The target is a bacterial DUF4176 domain-containing protein.

Target sequence: MKEVYFPELSDKIVLIYLSNRTSEETVVLENASFQIQGDKTFLVGRIAEGTTPNDWASGVSTAISWDSIEQYLVFDSLQEYMDRIARSYTGENFN

Starting binder sequence: MDKKELRKLSKSLVKSFVKKIREEGEIDKEKAVKFIKKQVIKNGVSSVEDMELLIEEYRKFMEENKHLSPLFIIFNSILSALEDIREELKNQ

Structure prediction before any mutation:
């Protein structure tokens, strides 16, 4: 069986958009890597600080099934992520 | 301040903080606290009681906008600053 190559993400911040979710539901990982667990591939990492409601999950280890990933974006740091989010904000109406 | 005014301030804090980030790029925690403190004082929030009411409404604001999850990095930075300001006022 051919070896599958995955990008190196361990020193990156990864913003993940999940399939079958609204486009605004995301997971943000640090220390991310691809792992095979059983017959499935996962993107494994820790929840980045400041990226969940009331920061409830900061640093929590999690695994996201590859099949559930719609898109992911890679940033060099949490600060770059925040800066990019601020620059992309289009003045959406808040509730 | 009533709940309607506190909600309007919550929205304004996000919009002004985004603008500040765009203008200056990197903003560390100390700069964020200074900026948010200036904004809340400007809007007449200066007591521990006022800050507690604002924080309560801001948390509701975040919950009602949880569908905007990429923005939580910004939402939580503001919340952390508000909590720090409240603690500063308690120690005066």
């Amino acid at each position: 069986m051919k070896e599958v190559y995955f990008p190196e993400l361990s020193d990156k911040i990864v913003l993940i958009y999940l399939s079958n979710r609204t486009s605004e539901e995301t997971v943000v990982l640090e220390n991310a890597s691809f792992q095979i667990q059983g017959d499935k591939t996962f993107l494994v990492g820790r929840i980045a600080e400041g990226t969940t409601p009331n920061d409830w999950a900061s640093g929590v280890s999690t695994a996201i099934s590859w099949d559930s990933i719609e898109q992911y974006l890679v940033f060099d740091s949490l600060q770059e992520y925040m800066d990019r989010i601020a620059r992309s904000y289009t003045g959406e109406n808040f509730n | 301040m009533d709940k309607k005014e506190l909600r309007k301030l919550s929205k304004s804090l996000v919009k002004s903080f985004v603008k500040k980030i765009r203008e200056e790029g990197e903003i560390d925690k100390e700069k964020a606290v200074k900026f948010i403190k200036k904004q809340v004082i400007k809007n007449g929030v200066s007591s521990v009681e006022d800050m507690e009411l604002l924080i309560e409404e801001y948390r509701k604001f975040m919950e009602e906008n949880k569908h905007l999850s990429p923005l939580f990095i910004i939402f939580n930075s503001i919340l952390s600053a508000l909590e720090d300001i409240r603690e500063e006022l308690k120690n005066q």

All structures and binding changes described here are computed predictions, not laboratory measurements.

The first trial makes the binder substitutions I27V and P70K, and the modelled interaction stays about the same. Pro70, in the binder's fourth helix, rests on the target's Thr26 and hydrogen bonds through its backbone to Tyr81. Lysine trades these contacts for a hydrogen bond to Tyr17 and packing against Ile85, while Val27, in a binder loop, gains a backbone hydrogen bond to the target's Gln79. Gains and losses may cancel, and the starting sequence remains the best design so far.

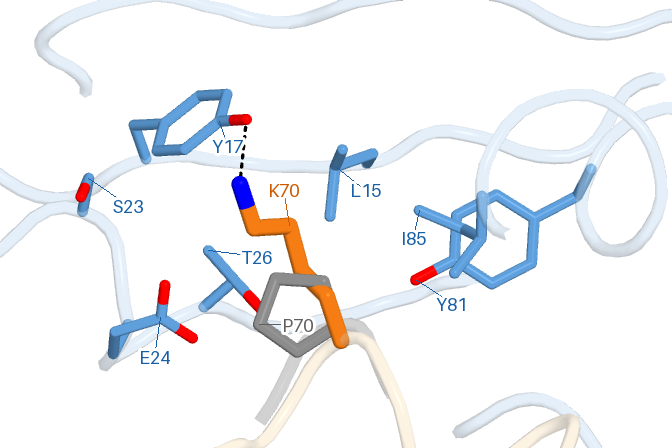
P70K is shown near the target's Tyr17, Thr26, Tyr81 and Ile85, with the old side chain gray, the new one orange and target residues blue. These views use one predicted model apiece and draw its polar contacts as dashes; the description keeps to bonds found in a majority of the models.

F72M and I74F, both in the fourth helix, leave predicted binding essentially unchanged and are not kept. Methionine covers the same target loop residues as phenylalanine: Thr51, Thr52 and Pro53. Phe74 retains the target's Met82 and Ala86 and adds Ile85. Both sites appear to accept another sizeable hydrophobic side chain.

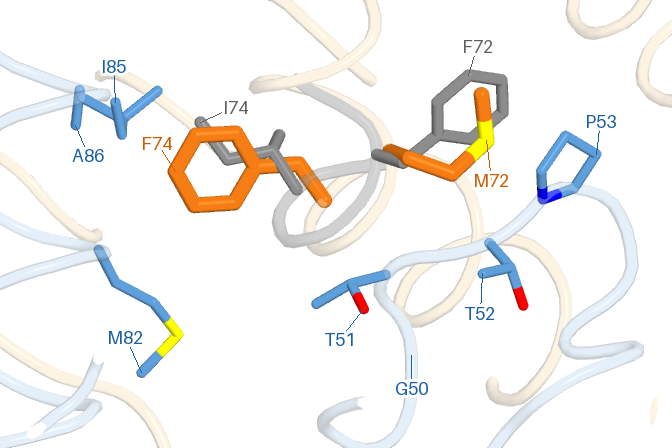
F72M and I74F are shown with the target's Thr51, Thr52, Pro53, Met82, Ile85 and Ala86.

With L71N and I73Q, the modelled interaction becomes far weaker. In the fourth helix, Leu71 lies against the target's Ile85, Tyr89 and Phe94, and Ile73 against Gly50, Leu78, Tyr81 and Met82. The variant cannot be placed reliably on the target, so its contacts are unknown. Polar amides probably suit these largely hydrophobic surfaces poorly, and the pair is discarded.

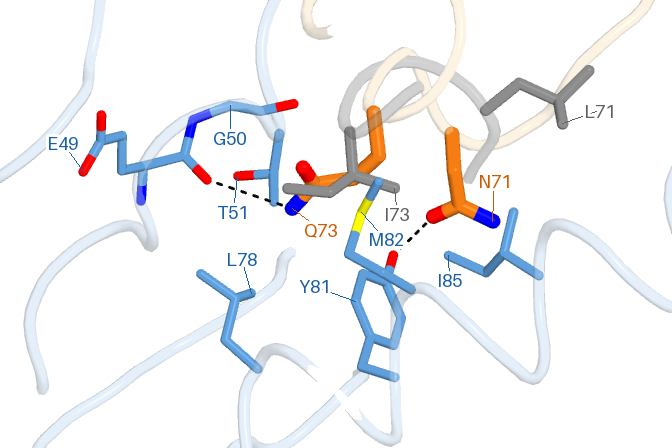
L71N and I73Q are shown near the target's Gly50, Leu78, Tyr81, Met82 and Ile85.

The pairing of R22E and N76F sharply weakens the modelled interaction and is dropped. Arg22, in the binder's first helix, hydrogen bonds to the target backbone at Ala86 and Tyr89. Asn76, in the fourth, does so at Gly50 and Thr52. Neither glutamate nor phenylalanine has a side chain that normally donates hydrogen bonds, and these links disappear, as does one from the binder's Arg59 to the target's Asn54. Phe76's new packing against Asn54 and Asp55 apparently cannot compensate.

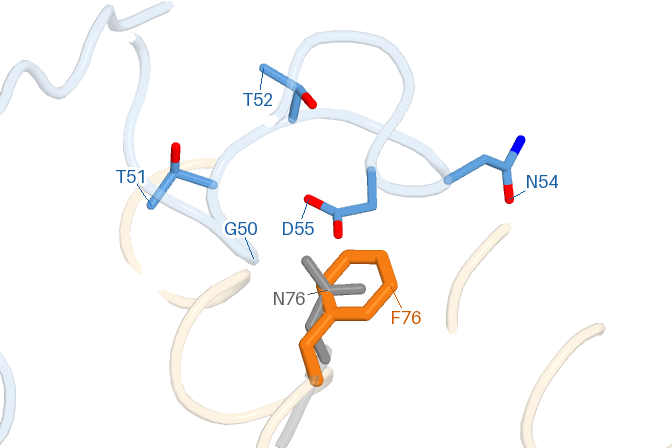
N76F is shown with the target's Gly50, Thr52, Asn54 and Asp55.

Next come R7D and S77T, which make no appreciable difference to predicted binding and are not retained. The first helix loses Arg7's hydrogen bond to the backbone of the target's terminal Asn95, and also Lys11's to Phe94, suggesting that both are dispensable. In the fourth helix, Thr77 only grazes the target's Met82, as serine does.

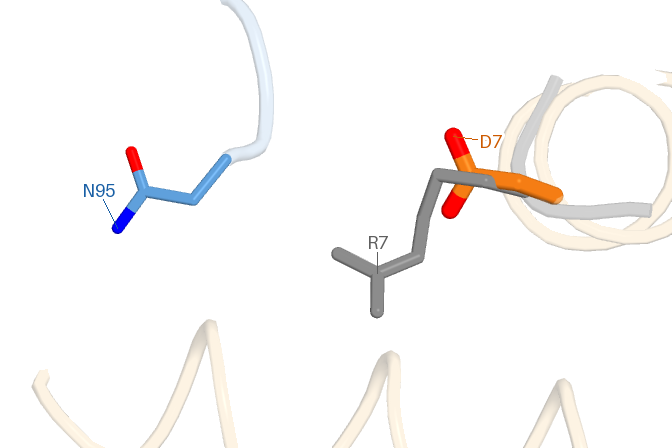
R7D is shown beside the target's Asn95.

E64L together with P70F gives a much weaker modelled interaction, so neither is kept. Leu64, in the binder's third helix, preserves the backbone hydrogen bond to the target's Asn95. Phe70 keeps the bond to Tyr81 but moves its packing from Thr26 to Ile85. The binder's Arg7, Lys11 and Arg22 also lose contacts. Several similar changes were tolerated earlier, so the contacts do not readily explain so large a drop.

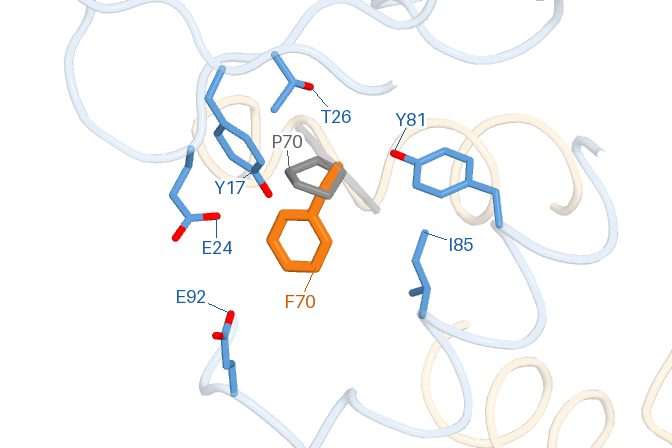
P70F is shown among the target's Tyr17, Thr26, Tyr81 and Ile85.

When I21F is combined with I27H, the modelled interaction gets weaker and the pair is set aside. Phe21, in the first helix, adds the target's Asp83 to the existing contacts with Met82 and Ala86, and His27 settles against Met82. Meanwhile, the binder's Glu26 loses the target's Gln79, and Ile73 its packing on Gly50. Two rings may crowd this stretch of target helix.

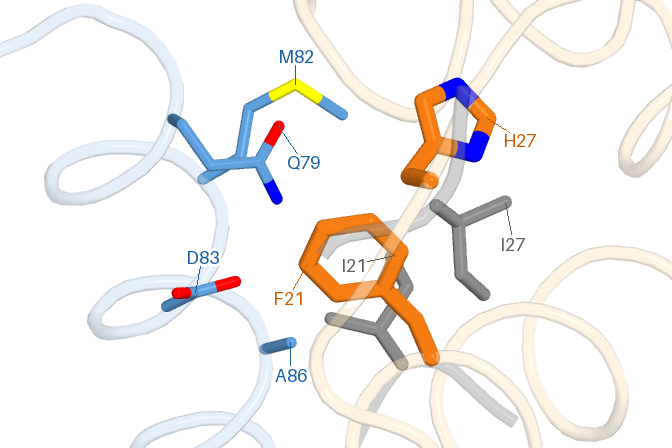
I21F and I27H are shown with the target's Gln79, Met82, Asp83 and Ala86.

Predicted binding holds level with K11H and E26T, which are not carried forward. His11 still touches the target's Phe94 but hydrogen bonds to the Asn95 backbone instead. In the binder loop, Glu26 merely leans on the target's Gln79, whereas threonine hydrogen bonds to Gln79 and Asp83 and also touches Met82. Such bonds may add little where water can supply similar ones.

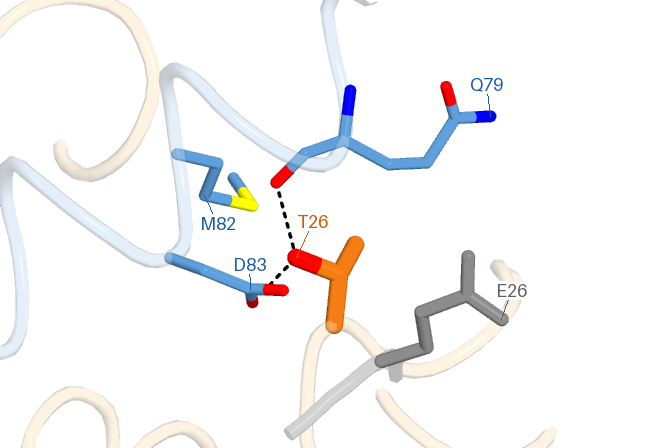
E26T is shown with the target's Gln79, Met82 and Asp83.

The next trial joins V18I with F72M, and the modelled interaction gets stronger. Ile18, in the first helix, keeps valine's contact with the target's Ala86 but loses Tyr89, and Met72 again covers Thr51, Thr52 and Pro53. Elsewhere, the binder's Ser69 and Ile73 each lose a contact. A subtly better hydrophobic fit is possible, but the contacts do not show why the pair helps. Both substitutions enter the best design so far, on which the following trials build.

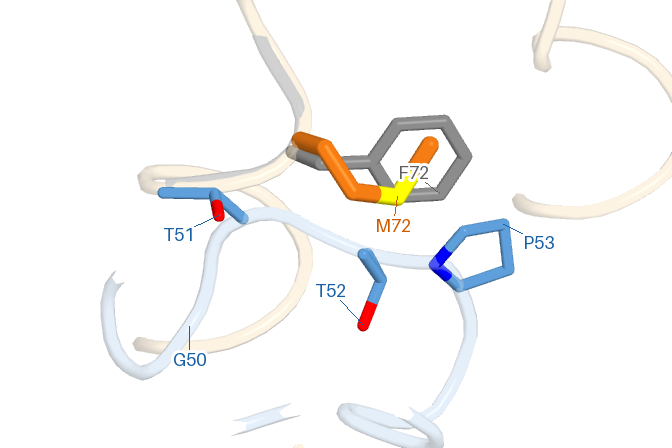
F72M is shown against the target's Gly50, Thr51, Thr52 and Pro53.

Introducing I27V and I74V weakens the modelled interaction, and both are discarded. Binder position 27 is marginal to the interface with either side chain. Val74 still reaches the target's Met82 but no longer Ala86. Since I27V appeared earlier without a net penalty, the shorter side chain at 74 is the likelier cause.

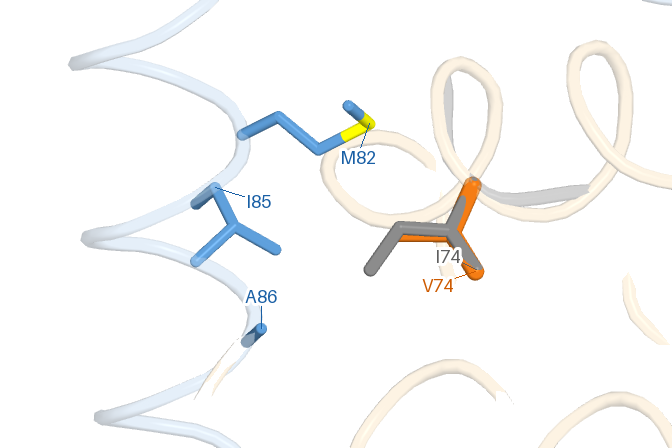
I74V is shown with the target's Met82, Ile85 and Ala86.

For K15R with I74S, the modelled interaction is far weaker, and the pair is rejected. Arg15, in the first helix, keeps lysine's packing on the target's Phe94 and adds a hydrogen bond to the Gly91 backbone. The small, polar Ser74, however, loses Ala86 and scarcely reaches Met82. This fits a need for hydrophobic bulk at 74, although the arginine could also contribute.

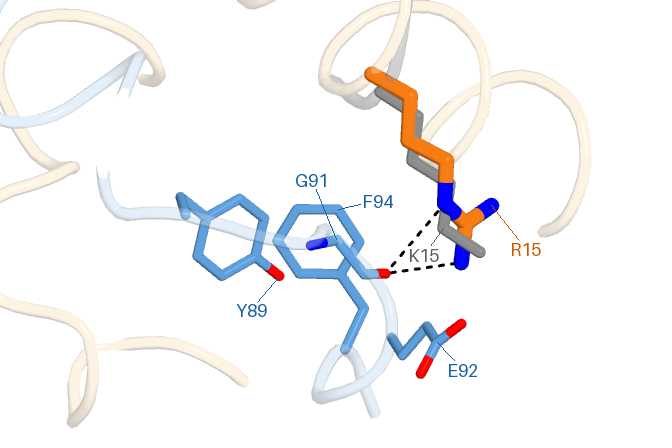
K15R is shown near the target's Tyr89, Gly91, Glu92 and Phe94.

A large fall in predicted binding follows R59M and F75R, so the best design so far stands. Methionine cannot make the hydrogen bond that Arg59, in the third helix, offers the target's Asn54. Phe75, in the fourth helix, packs against the target's Phe94, while the charged arginine finds no lasting partner. The binder's Pro70 also loses its bond to Tyr81. Either substitution could account for the fall.

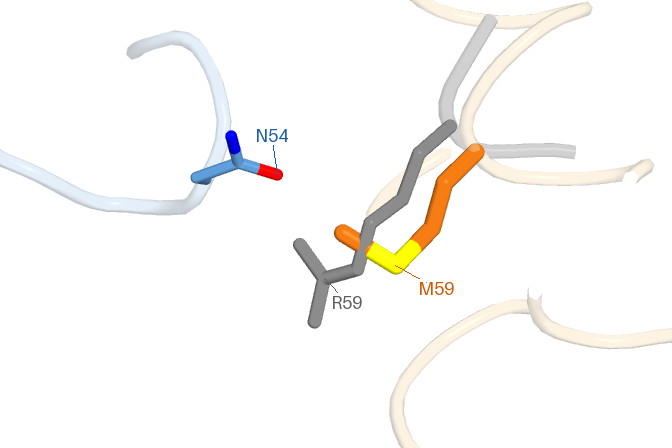
R59M is shown beside the target's Asn54.

E26M and D84A make the modelled interaction weaker and are not adopted. Met26 gives up the contact with the target's Gln79 that both glutamate and threonine make. Binder position 84, in the fourth helix, has no consistent target contact before or after. The loop may prefer a polar residue, but an indirect effect of Ala84 cannot be excluded.

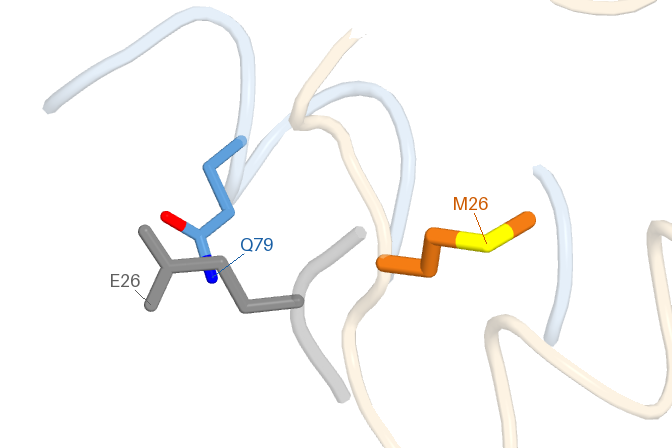
E26M is shown beside the target's Gln79.

The modelled interaction weakens greatly under N65V and I74V, and neither is kept. Asn65, in the third helix, packs against the target's Phe94 and Asn95 and hydrogen bonds to the Asn95 backbone. Valine only brushes Phe94, and the binder's Arg7 and Glu64 lose their bonds to Asn95 too. Val74 again loses Ala86. The drop exceeds that of the earlier I74V pair, suggesting that Asn65 helps hold the target's tail.

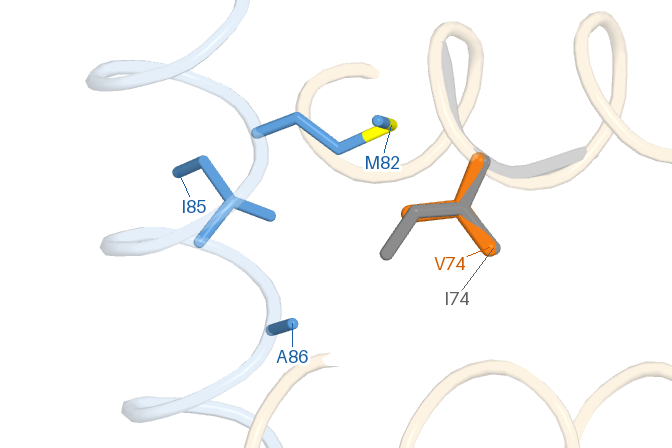
I74V is shown near the target's Met82, Ile85 and Ala86.

Combining E64F with N76H yields a far weaker modelled interaction, and this pair is also dropped. Phe64 keeps the backbone bond to the target's Asn95. His76 retains the hydrogen bond to Thr52 but loses the one to Gly50, and presses against Asn54 and Asp55. As with Phe76, the binder's Arg59 loses its bond to Asn54, so a ring at 76 may disturb this polar network. However, both hydrophobic replacements of Glu64 also occur in much weaker predicted binders, leaving the cause unresolved.

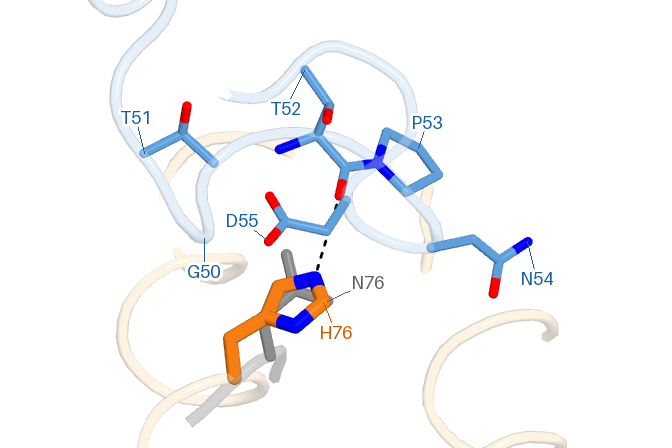
N76H is shown with the target's Gly50, Thr52, Asn54 and Asp55.

With L68K and L71F, the modelled interaction becomes stronger, and the pair joins the best design so far. Lys68, in the loop before the fourth helix, rests on the target's Phe94 as leucine does. Leu71 at this stage touches Ile85 and Phe94, and phenylalanine reaches Tyr89 as well, plausibly fitting well among the aromatic rings. The neighbouring binder residue Ser69 gains backbone links to the target's Glu24 and Thr26, while Lys11 and Lys15 stop packing on Phe94. Neither substitution is tested alone, so the credit is shared.

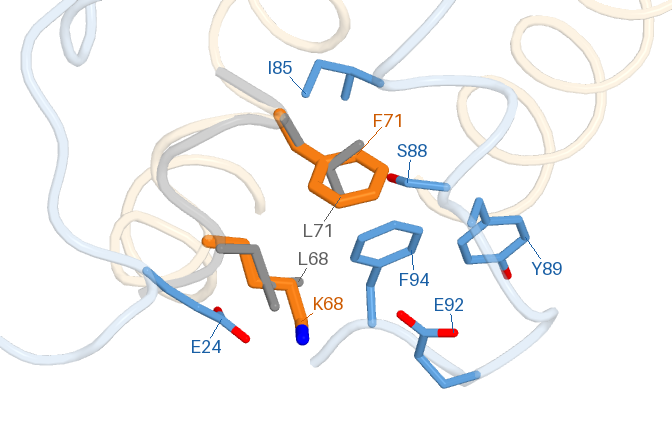
L68K and L71F are shown with the target's Glu24, Ile85, Tyr89 and Phe94.

The best design overall carries V18I, L68K, L71F and F72M. It has a confidently modelled interface and is predicted to bind more strongly than the start.

Final binder sequence: MDKKELRKLSKSLVKSFIKKIREEGEIDKEKAVKFIKKQVIKNGVSSVEDMELLIEEYRKFMEENKHKSPFMIIFNSILSALEDIREELKNQ

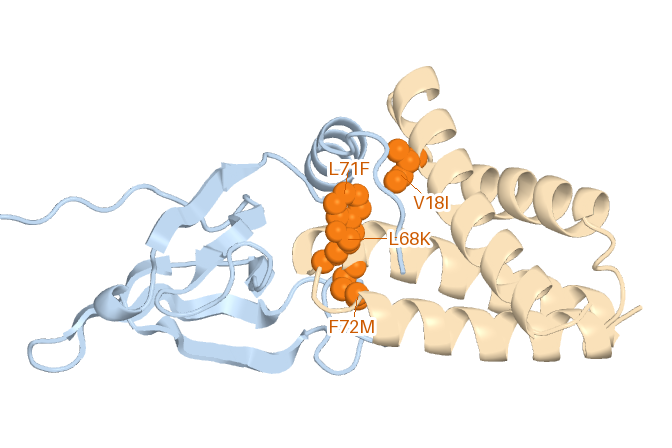
The final complex is shown with the target pale blue, the binder pale orange and the side chains that differ from the start as orange spheres.

The predictions favor a binder whose fourth helix presents a continuous hydrophobic face. Phe71 meets the target's Ile85, Tyr89 and Phe94, Met72 covers Thr51 to Pro53, Ile73 lies against Leu78, Tyr81 and Met82, and Phe75 meets Phe94. Position 74 appears to need at least isoleucine's bulk to span Met82 and Ala86. From the first helix, Ile18 and Ile21 add aliphatic packing around the target's Ala86.

Around this core, the predictions favor polar side chains that hold the target's backbone: Arg22 at Ala86 and Tyr89, Asn65 at Asn95, Ser69 at Thr26, and Asn76 at Gly50 and Thr52, with Arg59 bonding to the nearby Asn54. Binder positions 7, 11 and 77 look more forgiving.

Because substitutions come in pairs, the cautions are inferences. The predictions argue against polar or charged residues at binder positions 71 and 73 to 75, smaller side chains at 74, rings at 76, hydrophobic replacements at 64, and removing the hydrogen bond donors at 22, 59 and 65. Extra contacts at the rim do not by themselves ensure stronger predicted binding.